The target was an exosome protein from an unclassified Candidatus Bathyarchaeota archaeon, possibly a single domain of the full protein.

Target sequence: MASRRVSSVDITFFSYATEEPAKVFSAVNNILPPELRDKVEFKQTRLKGYFGNPILSYRGSVRRDDAYKLLKHVLTNLPETDLRLLLSRLSLHTDRGSLYMRLDKQYAFLGKLKLCHSDPIRLRVKFKVRDVEGITTILNEMVGKT

The starting design was an 83-residue minibinder with an acidic N-terminal loop and three helices.

Starting sequence: SNEDEDEDESEEEDEEEEKENERNEKKAEKILQKAKKLLKKFPKLAEKAEEFIANMAPRKELKAAKKFLKFAKKLAKKNKLLQ

In silico complex, binder last:
């Protein structure tokens, strides 16, 4: 029932020339629940950074039940401090029915989830509801805090 | 079969929102760097504020970055007066 109110999760990340592609993709796979690993197709776009350096941009998407599973996996595997801060300040992380989360690539490579701000794996979770109170209810149900 | 893809028909809207998000994040980063320069003597404060602001939704990140810059200007002015 609650899974029907999660529409999709967009996954976006960069791969820089100094990074090993296999390690970047290992990090991304580690944020996915096991049933989704290697099932997400990522579209590659070649970009140039501020100094003309090559950057590969990757975007993938999961929908409906898979989006719900991904979101639940992330929320239940975040450190309690990160989850508590996210939920207590949810209005700051949401906009027009989307929830934005940024996960650390280095922690993800080590199999750990951690919120960050620098060079993240970006998640945009789209909900069928647009108000923060509705999103709060969905997230609390996922983590069992209601 | 076609109804399961009706949300995909908004791909143009999603691209426009993603471009807006990118612009807001770029503007916010520039503003945060300016604030950090003003707070050279308070590096831990600047780092914690950046961590807090950079995790927000992009439009809200920009708004918070602007407020933080105003705060940084006031703090830098007070610190200059006390020297």
């Amino acid at each position: 029932m609650a899974s029907r109110r999660v529409s999709s999760v967009d996954i976006t990340f960069f791969s820089y020339a100094t990074e090993e592609p296999a390690k970047v993709f290992s990090a991304v796979n580690n944020i996915l629940p096991p049933e989704l690993r290697d099932k997400v197709e990522f579209k590659q776009t070649r970009l140039k950074g501020y100094f003309g350096n090559p950057i590969l941009s990757y975007r993938g998407s999961v929908r409906r039940d898979d989006a719900y599973k991904l979101l639940k996996h992330v929320l239940t595997n975040l450190p309690e401090t990160d989850l508590r801060l996210l939920l207590s300040r949810l209005s700051l992380h949401t906009d027009r029915g989307s929830l934005y989360m940024r996960l650390d690539k280095q922690y993800a490579f080590l199999g750990k989830l951690k919120l960050c701000h620098s060079d993240p794996i970006r998640l945009r979770v789209k909900f069928k509801v647009r108000d923060v109170e509705g999103i709060t209810t969905i997230l609390n149900e996922m983590v069992g805090k209601t | 079969s076609n109804e399961d893809e009706d949300e995909d028909e908004s791909e143009e809207e999603d691209e426009e929102e993603e471009k807006e998000n990118e612009r807001n994040e770029k503007k916010a980063e520039k503003i945060l760097q300016k604030a950090k320069k003003l707070l050279k003597k308070f590096p831990k404060l600047a780092e914690k504020a950046e961590e807090f602001i950079a995790n927000m939704a992009p439009r809200k990140e920009l708004k918070a970055a602007k407020k933080f810059l105003k705060f940084a200007k006031k703090l830098a002015k007070k610190n200059k007066l006390l020297q």

The site on the target comprised a strand surface bearing Y100, R102, R122, R124 and K126, a short helix containing L92 and H93, and adjoining loops that included D95, R96 and H117. All structures and binding changes were computed by a structure prediction model, not measured. Each mutant was compared with the parent, the best design up to that point, and all substitutions were in the binder.

N21Y replaced a helix 1 asparagine that hydrogen-bonded to target Y100. The mutant underperformed in silico and was discarded. The tyrosine lay against target Y100 and R122 without the hydrogen bond, and its large ring may have fitted poorly there.

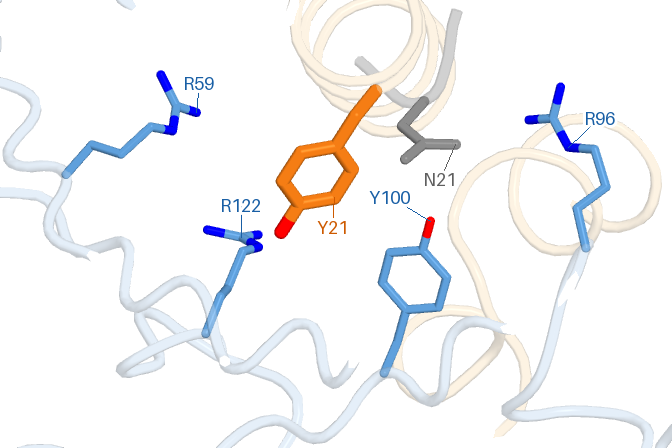
N21Y beside target Y100 and R122, with the old side chain in gray, the new one in orange and target residues in blue. Throughout, dashed lines are the polar contacts of just the one model drawn; some don't hold up in repeat predictions, and the text doesn't count them.

E25K reversed the charge of a helix 1 glutamate that formed salt bridges with target R102 and R122. Predicted affinity fell, and the parent was retained. The lysine only grazed the two arginines, which suggested that this basic patch needed an acidic partner.

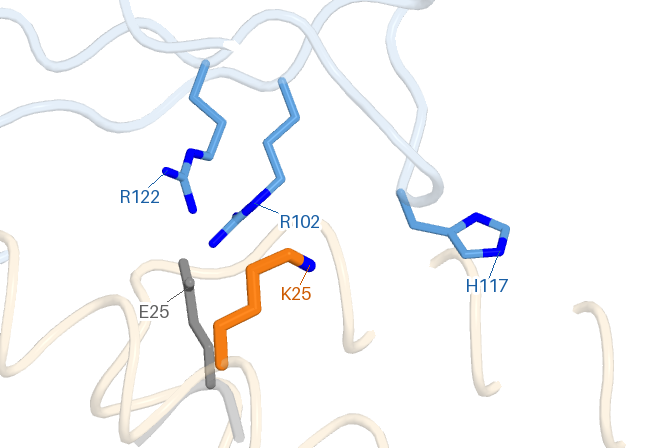
E25K with target R102, H117 and R122.

E7S/P58L combined a change in the N-terminal loop, where E7 lightly touched target S7 and K128, with one at the start of helix 3, where P58 rested on target Y100. The pair was predicted to be strongly deleterious and was dropped. The model could no longer place the binder with confidence. Loss of the rigid proline was the more plausible cause, although neither substitution was tested alone.

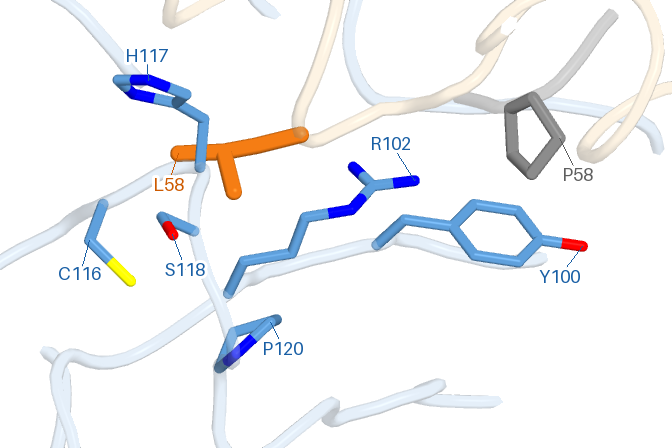
P58L laid onto the parent's pose, with target residues including Y100, R102 and H117.

D8Y/N21Q altered a loop aspartate with no stable target contact and the asparagine bonded to target Y100. The combination was predicted to be neutral and was not kept. Y8 found no lasting partner, and Q21 packed against Y100 without a hydrogen bond. Elsewhere, binder R59 gained packing on target D95, while binder E50 lost its contact with target H117. The bond at position 21 thus appeared dispensable, pointing to bulk as the likelier problem with tyrosine.

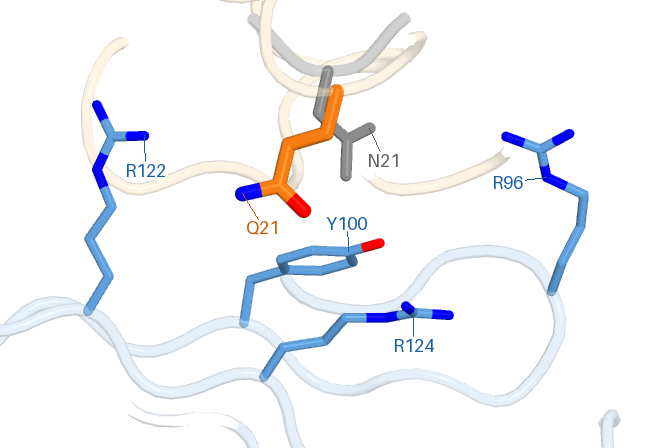
N21Q with target R96, Y100, R122 and R124.

E18R changed a helix 1 glutamate that had no consistent contact with the target. The substitution was computed to be favorable, and this mutant became the parent. R18 packed against target R59 despite their like charges, and binder D14 gained a salt bridge to target R124. These additions may have outweighed the repulsion, but the contacts did not fully explain the result.

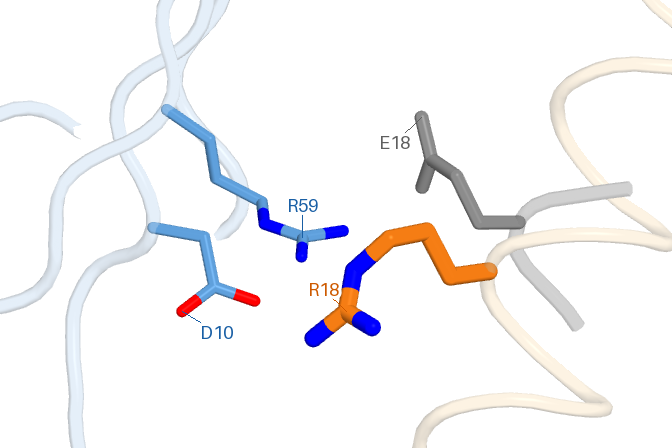
E18R with target D10 and R59.

E5K reversed a charge in the N-terminal loop, at a residue with no steady partner on the target. Predicted affinity was essentially unchanged, so the parent stood. The lysine also stayed clear of the target, which probably made its charge unimportant.

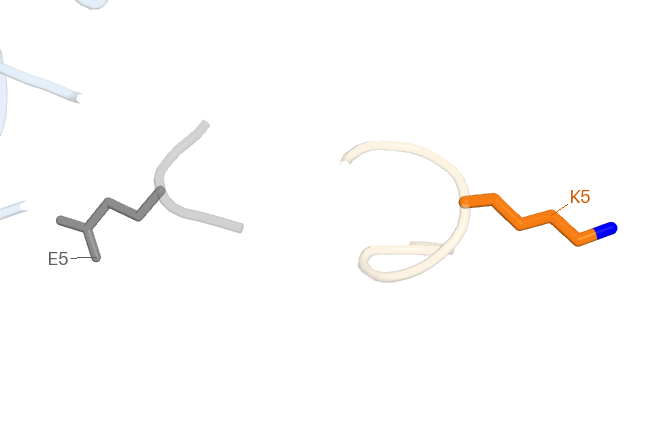
E5K, with the parent laid onto the mutant's pose and no target residue near enough to draw.

A54I/R59I introduced two isoleucines. A54, in helix 2, packed on target H117 and hydrogen-bonded through its backbone to target R102. Binder R59, in helix 3, formed a salt bridge with target D95 and lay against the like-charged target R96. The mutant underperformed by a wide margin in silico and was rejected. No reliable binding pose emerged. Crowding at position 54, loss of the salt bridge, or both could have been responsible.

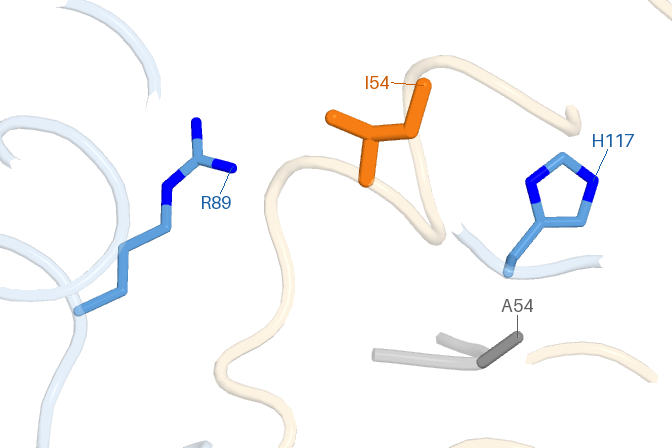
A54I laid onto the parent's pose, with target R89 and H117.

E5F/E7D changed two N-terminal loop residues, of which E5 had no stable contact and E7 now brushed target R63 and R64. The pair was expected to leave affinity about the same and was not adopted. F5 remained unengaged, whereas D7 formed a salt bridge with target R64. An exposed ion pair on a presumably mobile loop may have been worth little.

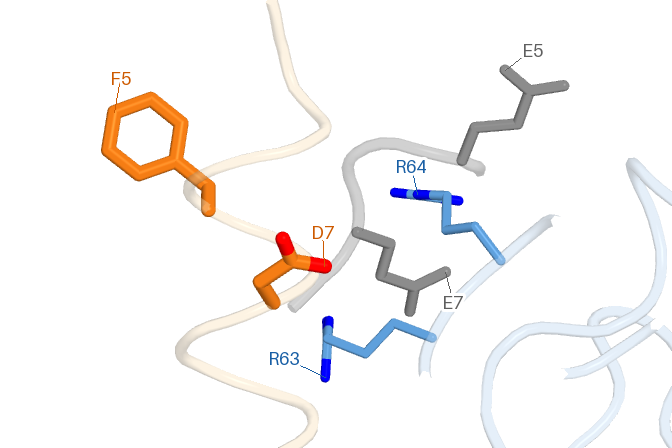
E7D and E5F with target R63 and R64, the parent laid onto the mutant's pose.

D4Q removed the charge from a loop residue that made marginal contact with target R64. The mutant performed on a par with the parent in silico and was set aside. Q4 had no steady contact, while binder E11 gained a salt bridge to target R63. The acidic N-terminal region seemed able to trade such contacts at little cost.

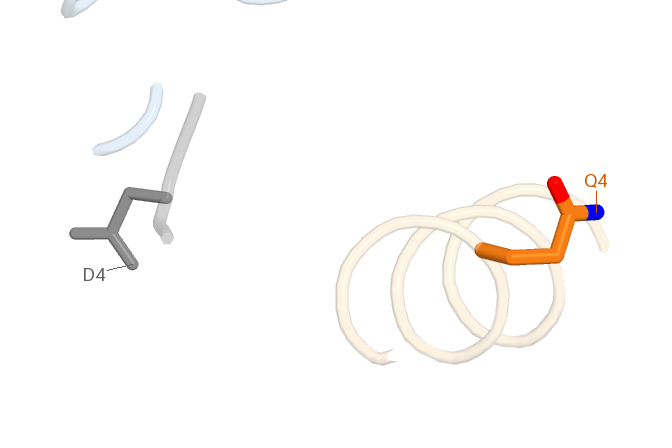
D4Q, with the parent laid onto the mutant's pose and no target residue within drawing range.

D14E/K60E affected both ends of the interface. D14, in helix 1, formed salt bridges with target R124 and K126 while sitting near target D10. K60, in helix 3, hydrogen-bonded to the backbone of target S91 and T94 and packed on target L92. The pair was expected to reduce affinity and was not carried forward. E14 lost both salt bridges but stayed close to the like-charged D10, and E60 kept only a faint contact with L92. Glutamate cannot donate the hydrogen bonds that lysine offers to backbone carbonyls, and its extra length over aspartate may have misplaced the charge at position 14. The two effects could not be separated.

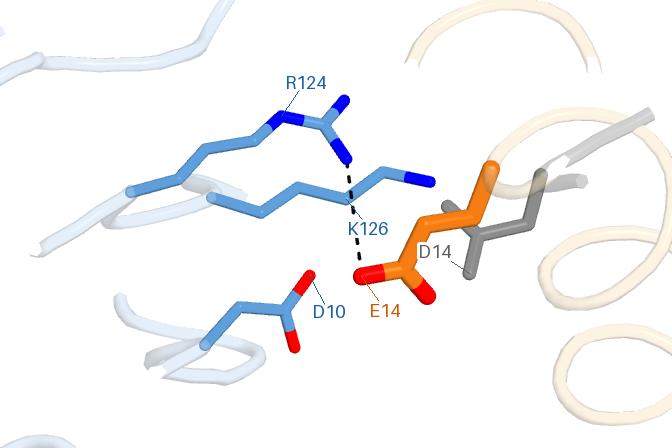
D14E with target D10, R124 and K126.

N55L replaced an asparagine at the end of helix 2 whose backbone hydrogen-bonded to target H93 and R102. Predicted affinity rose, and the mutant became the new parent. Leucine preserved both bonds and added packing against target L115, C116 and H117, while binder E11 picked up a salt bridge to target R63. The likely reason was that a nonpolar side chain of suitable shape covered a surface that asparagine had left unused.

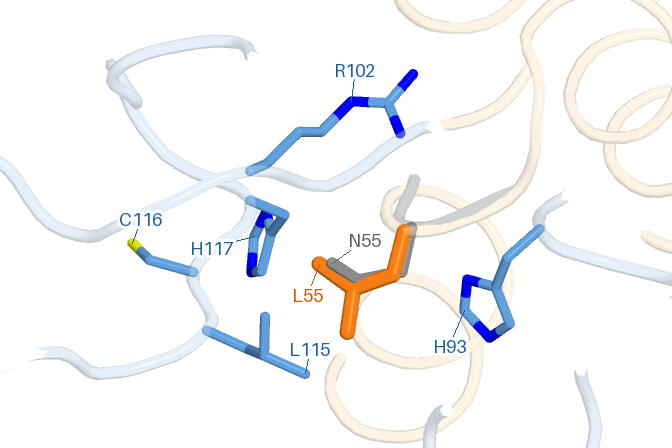
N55L with target H93, R102, L115, C116 and H117.

L55I/R59Y exchanged that leucine, with its backbone bonds and packing on target L115 to H117, for its isomer. It also replaced the binder arginine paired with target D95. The combination was computed to be highly unfavorable and was discarded. The binder had no dependable pose. Isoleucine branches next to the backbone and may have disturbed the end of helix 2, but tyrosine also removed the charge at position 59, so the cause was ambiguous.

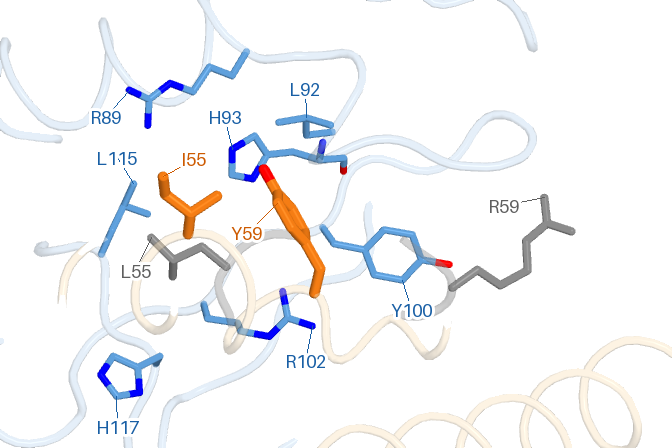
L55I and R59Y laid onto the parent's pose, with target residues including L92, H93, R102 and H117.

E20M/L55I paired the same change at the L115 to H117 contact with replacement of a helix 1 glutamate that formed a salt bridge with target R96. Predicted affinity fell sharply, and the parent was kept. The binding mode was again uncertain. Because both mutants containing I55 behaved this way, β-branching there was the simplest explanation, although each had also given up a salt bridge.

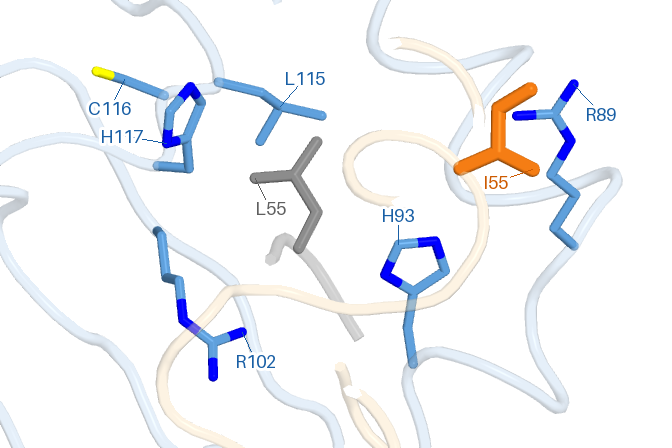
L55I laid onto the parent's pose, with target residues including H93, L115, C116 and H117.

E3W placed a large aromatic residue near the N-terminus, where E3 formed a salt bridge with target R64 in the current parent. The substitution was predicted to be neutral and was not retained. Tryptophan made no lasting contact, and binder S10 lost a hydrogen bond to target K126. Neither lost interaction appeared to matter much.

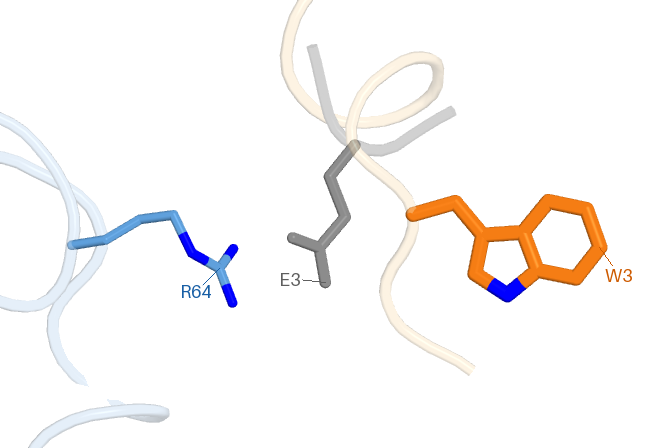
E3W with target R64.

M56V altered the loop between helices 2 and 3, where methionine packed on target L92 and its backbone hydrogen-bonded to target R102. This single substitution was expected to reduce affinity greatly and was rejected. The model found no convincing arrangement of the complex. The shorter, β-branched valine probably could not reproduce the packing on L92 and may also have strained the loop.

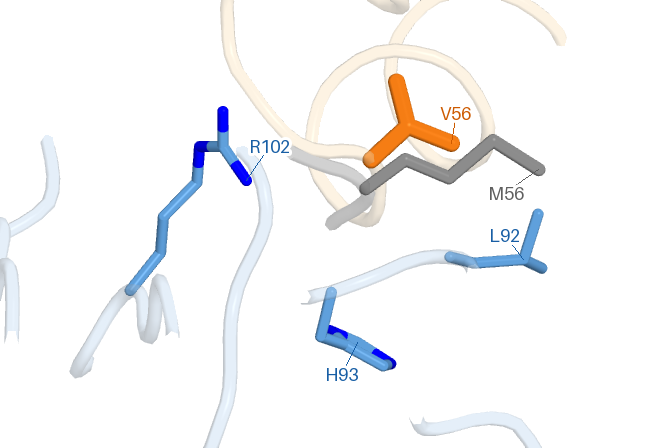
M56V with target L92, H93 and R102.

E61D shortened a helix 3 glutamate that formed a salt bridge with target R102. The change was predicted to be severely deleterious, and the parent stood. Although the charge was conserved, the binder could not be docked with confidence. The carboxylate probably needed the full reach of glutamate to meet R102, and the weaker helix propensity of aspartate may have contributed.

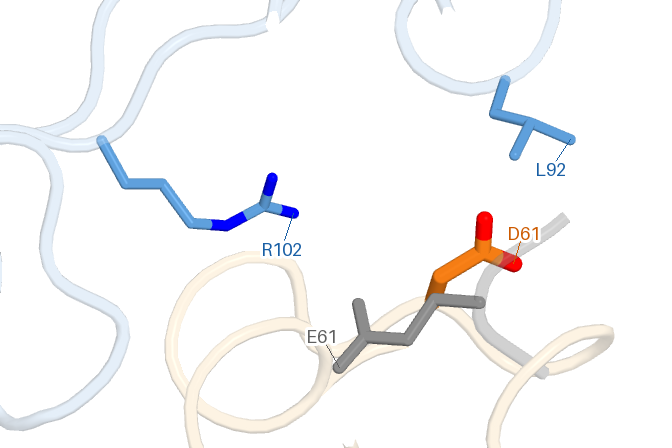
E61D laid onto the parent's pose, with target L92 and R102.

A57K enlarged a residue in the loop before helix 3. The alanine made a backbone-to-backbone hydrogen bond with target L92 and nestled against target H93, T94 and Y100. The substitution was computed to be unfavorable and was dropped. The pose shifted, with K57 instead bonding to the backbone of T94 and packing on target D95. Binder E17 gained contacts with target Y100 and R124 but approached the like-charged D95. Binder S10, E25 and E50 lost their interactions with target K126, R102 and H117, respectively. The space around position 57 was apparently too small for lysine.

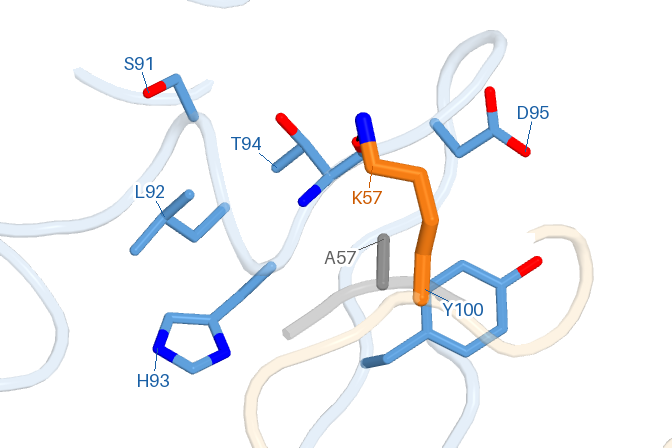
A57K with target S91, L92, H93, T94, D95 and Y100.

E9L/E17I replaced two glutamates with nonpolar residues. E9, in the N-terminal loop, had no stable contact, while E17, in helix 1, packed on target R96 and formed a salt bridge with target R124. The mutant outperformed the parent in silico and was adopted. L9 only grazed target R124 and R130, and I17 lightly touched target R96, Y100 and R124. Binder D8 gained a hydrogen bond to target S7, while the bond from binder S10 to target K126 and the salt bridge from binder E11 to target R63 were lost. These contacts did not explain the gain, and neither substitution could be credited alone.

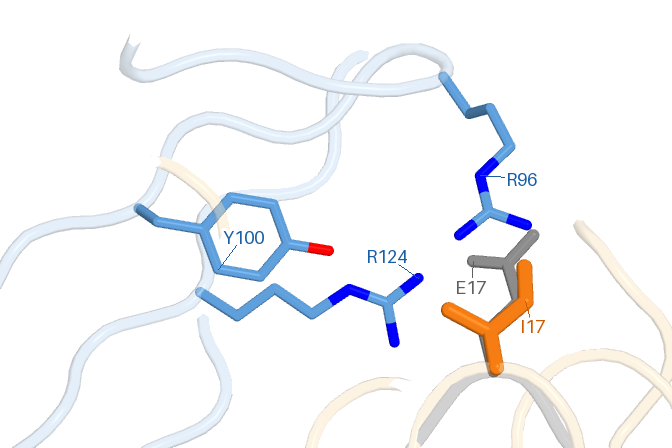
E17I with target R96, Y100 and R124.

The best design overall was therefore E9L/E17I/E18R/N55L. It had a confidently modelled interface and far outperformed the starting design in silico.

Final sequence: SNEDEDEDLSEEEDEEIRKENERNEKKAEKILQKAKKLLKKFPKLAEKAEEFIALMAPRKELKAAKKFLKFAKKLAKKNKLLQ

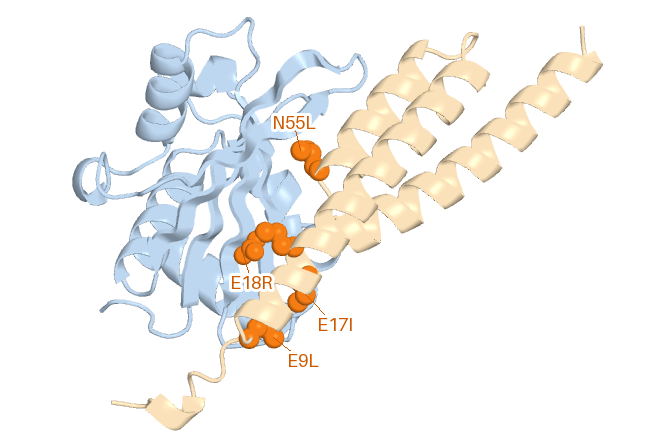
The final complex, with the target in pale blue, the binder in pale orange and the side chains that differ from the start as orange spheres.

Taken together, the predictions favored a binder anchored by residues 54 to 61, whose backbone bonded to target L92, H93 and R102. This segment was best served by leucine at 55 against target L115 to H117, methionine at 56 against target L92, a small residue at 57 and a full-length glutamate at 61 reaching target R102. A54, P58, R59 and K60 also appeared worth preserving, although they were changed only in double mutants.

On binder helix 1, the predictions favored an acid at 25 facing target R102 and R122, arginine at 18 and a modest amide side chain at 21. More tentatively, they supported keeping D14 and E20 opposite their basic partners and using the nonpolar pair L9 and I17. They disfavored a positive charge at 25, bulk at 21 or 57, a shorter acid at 61, and β-branched residues at 56 and probably 55. The N-terminal positions 3 to 5 tolerated varied side chains and offered no predicted gain.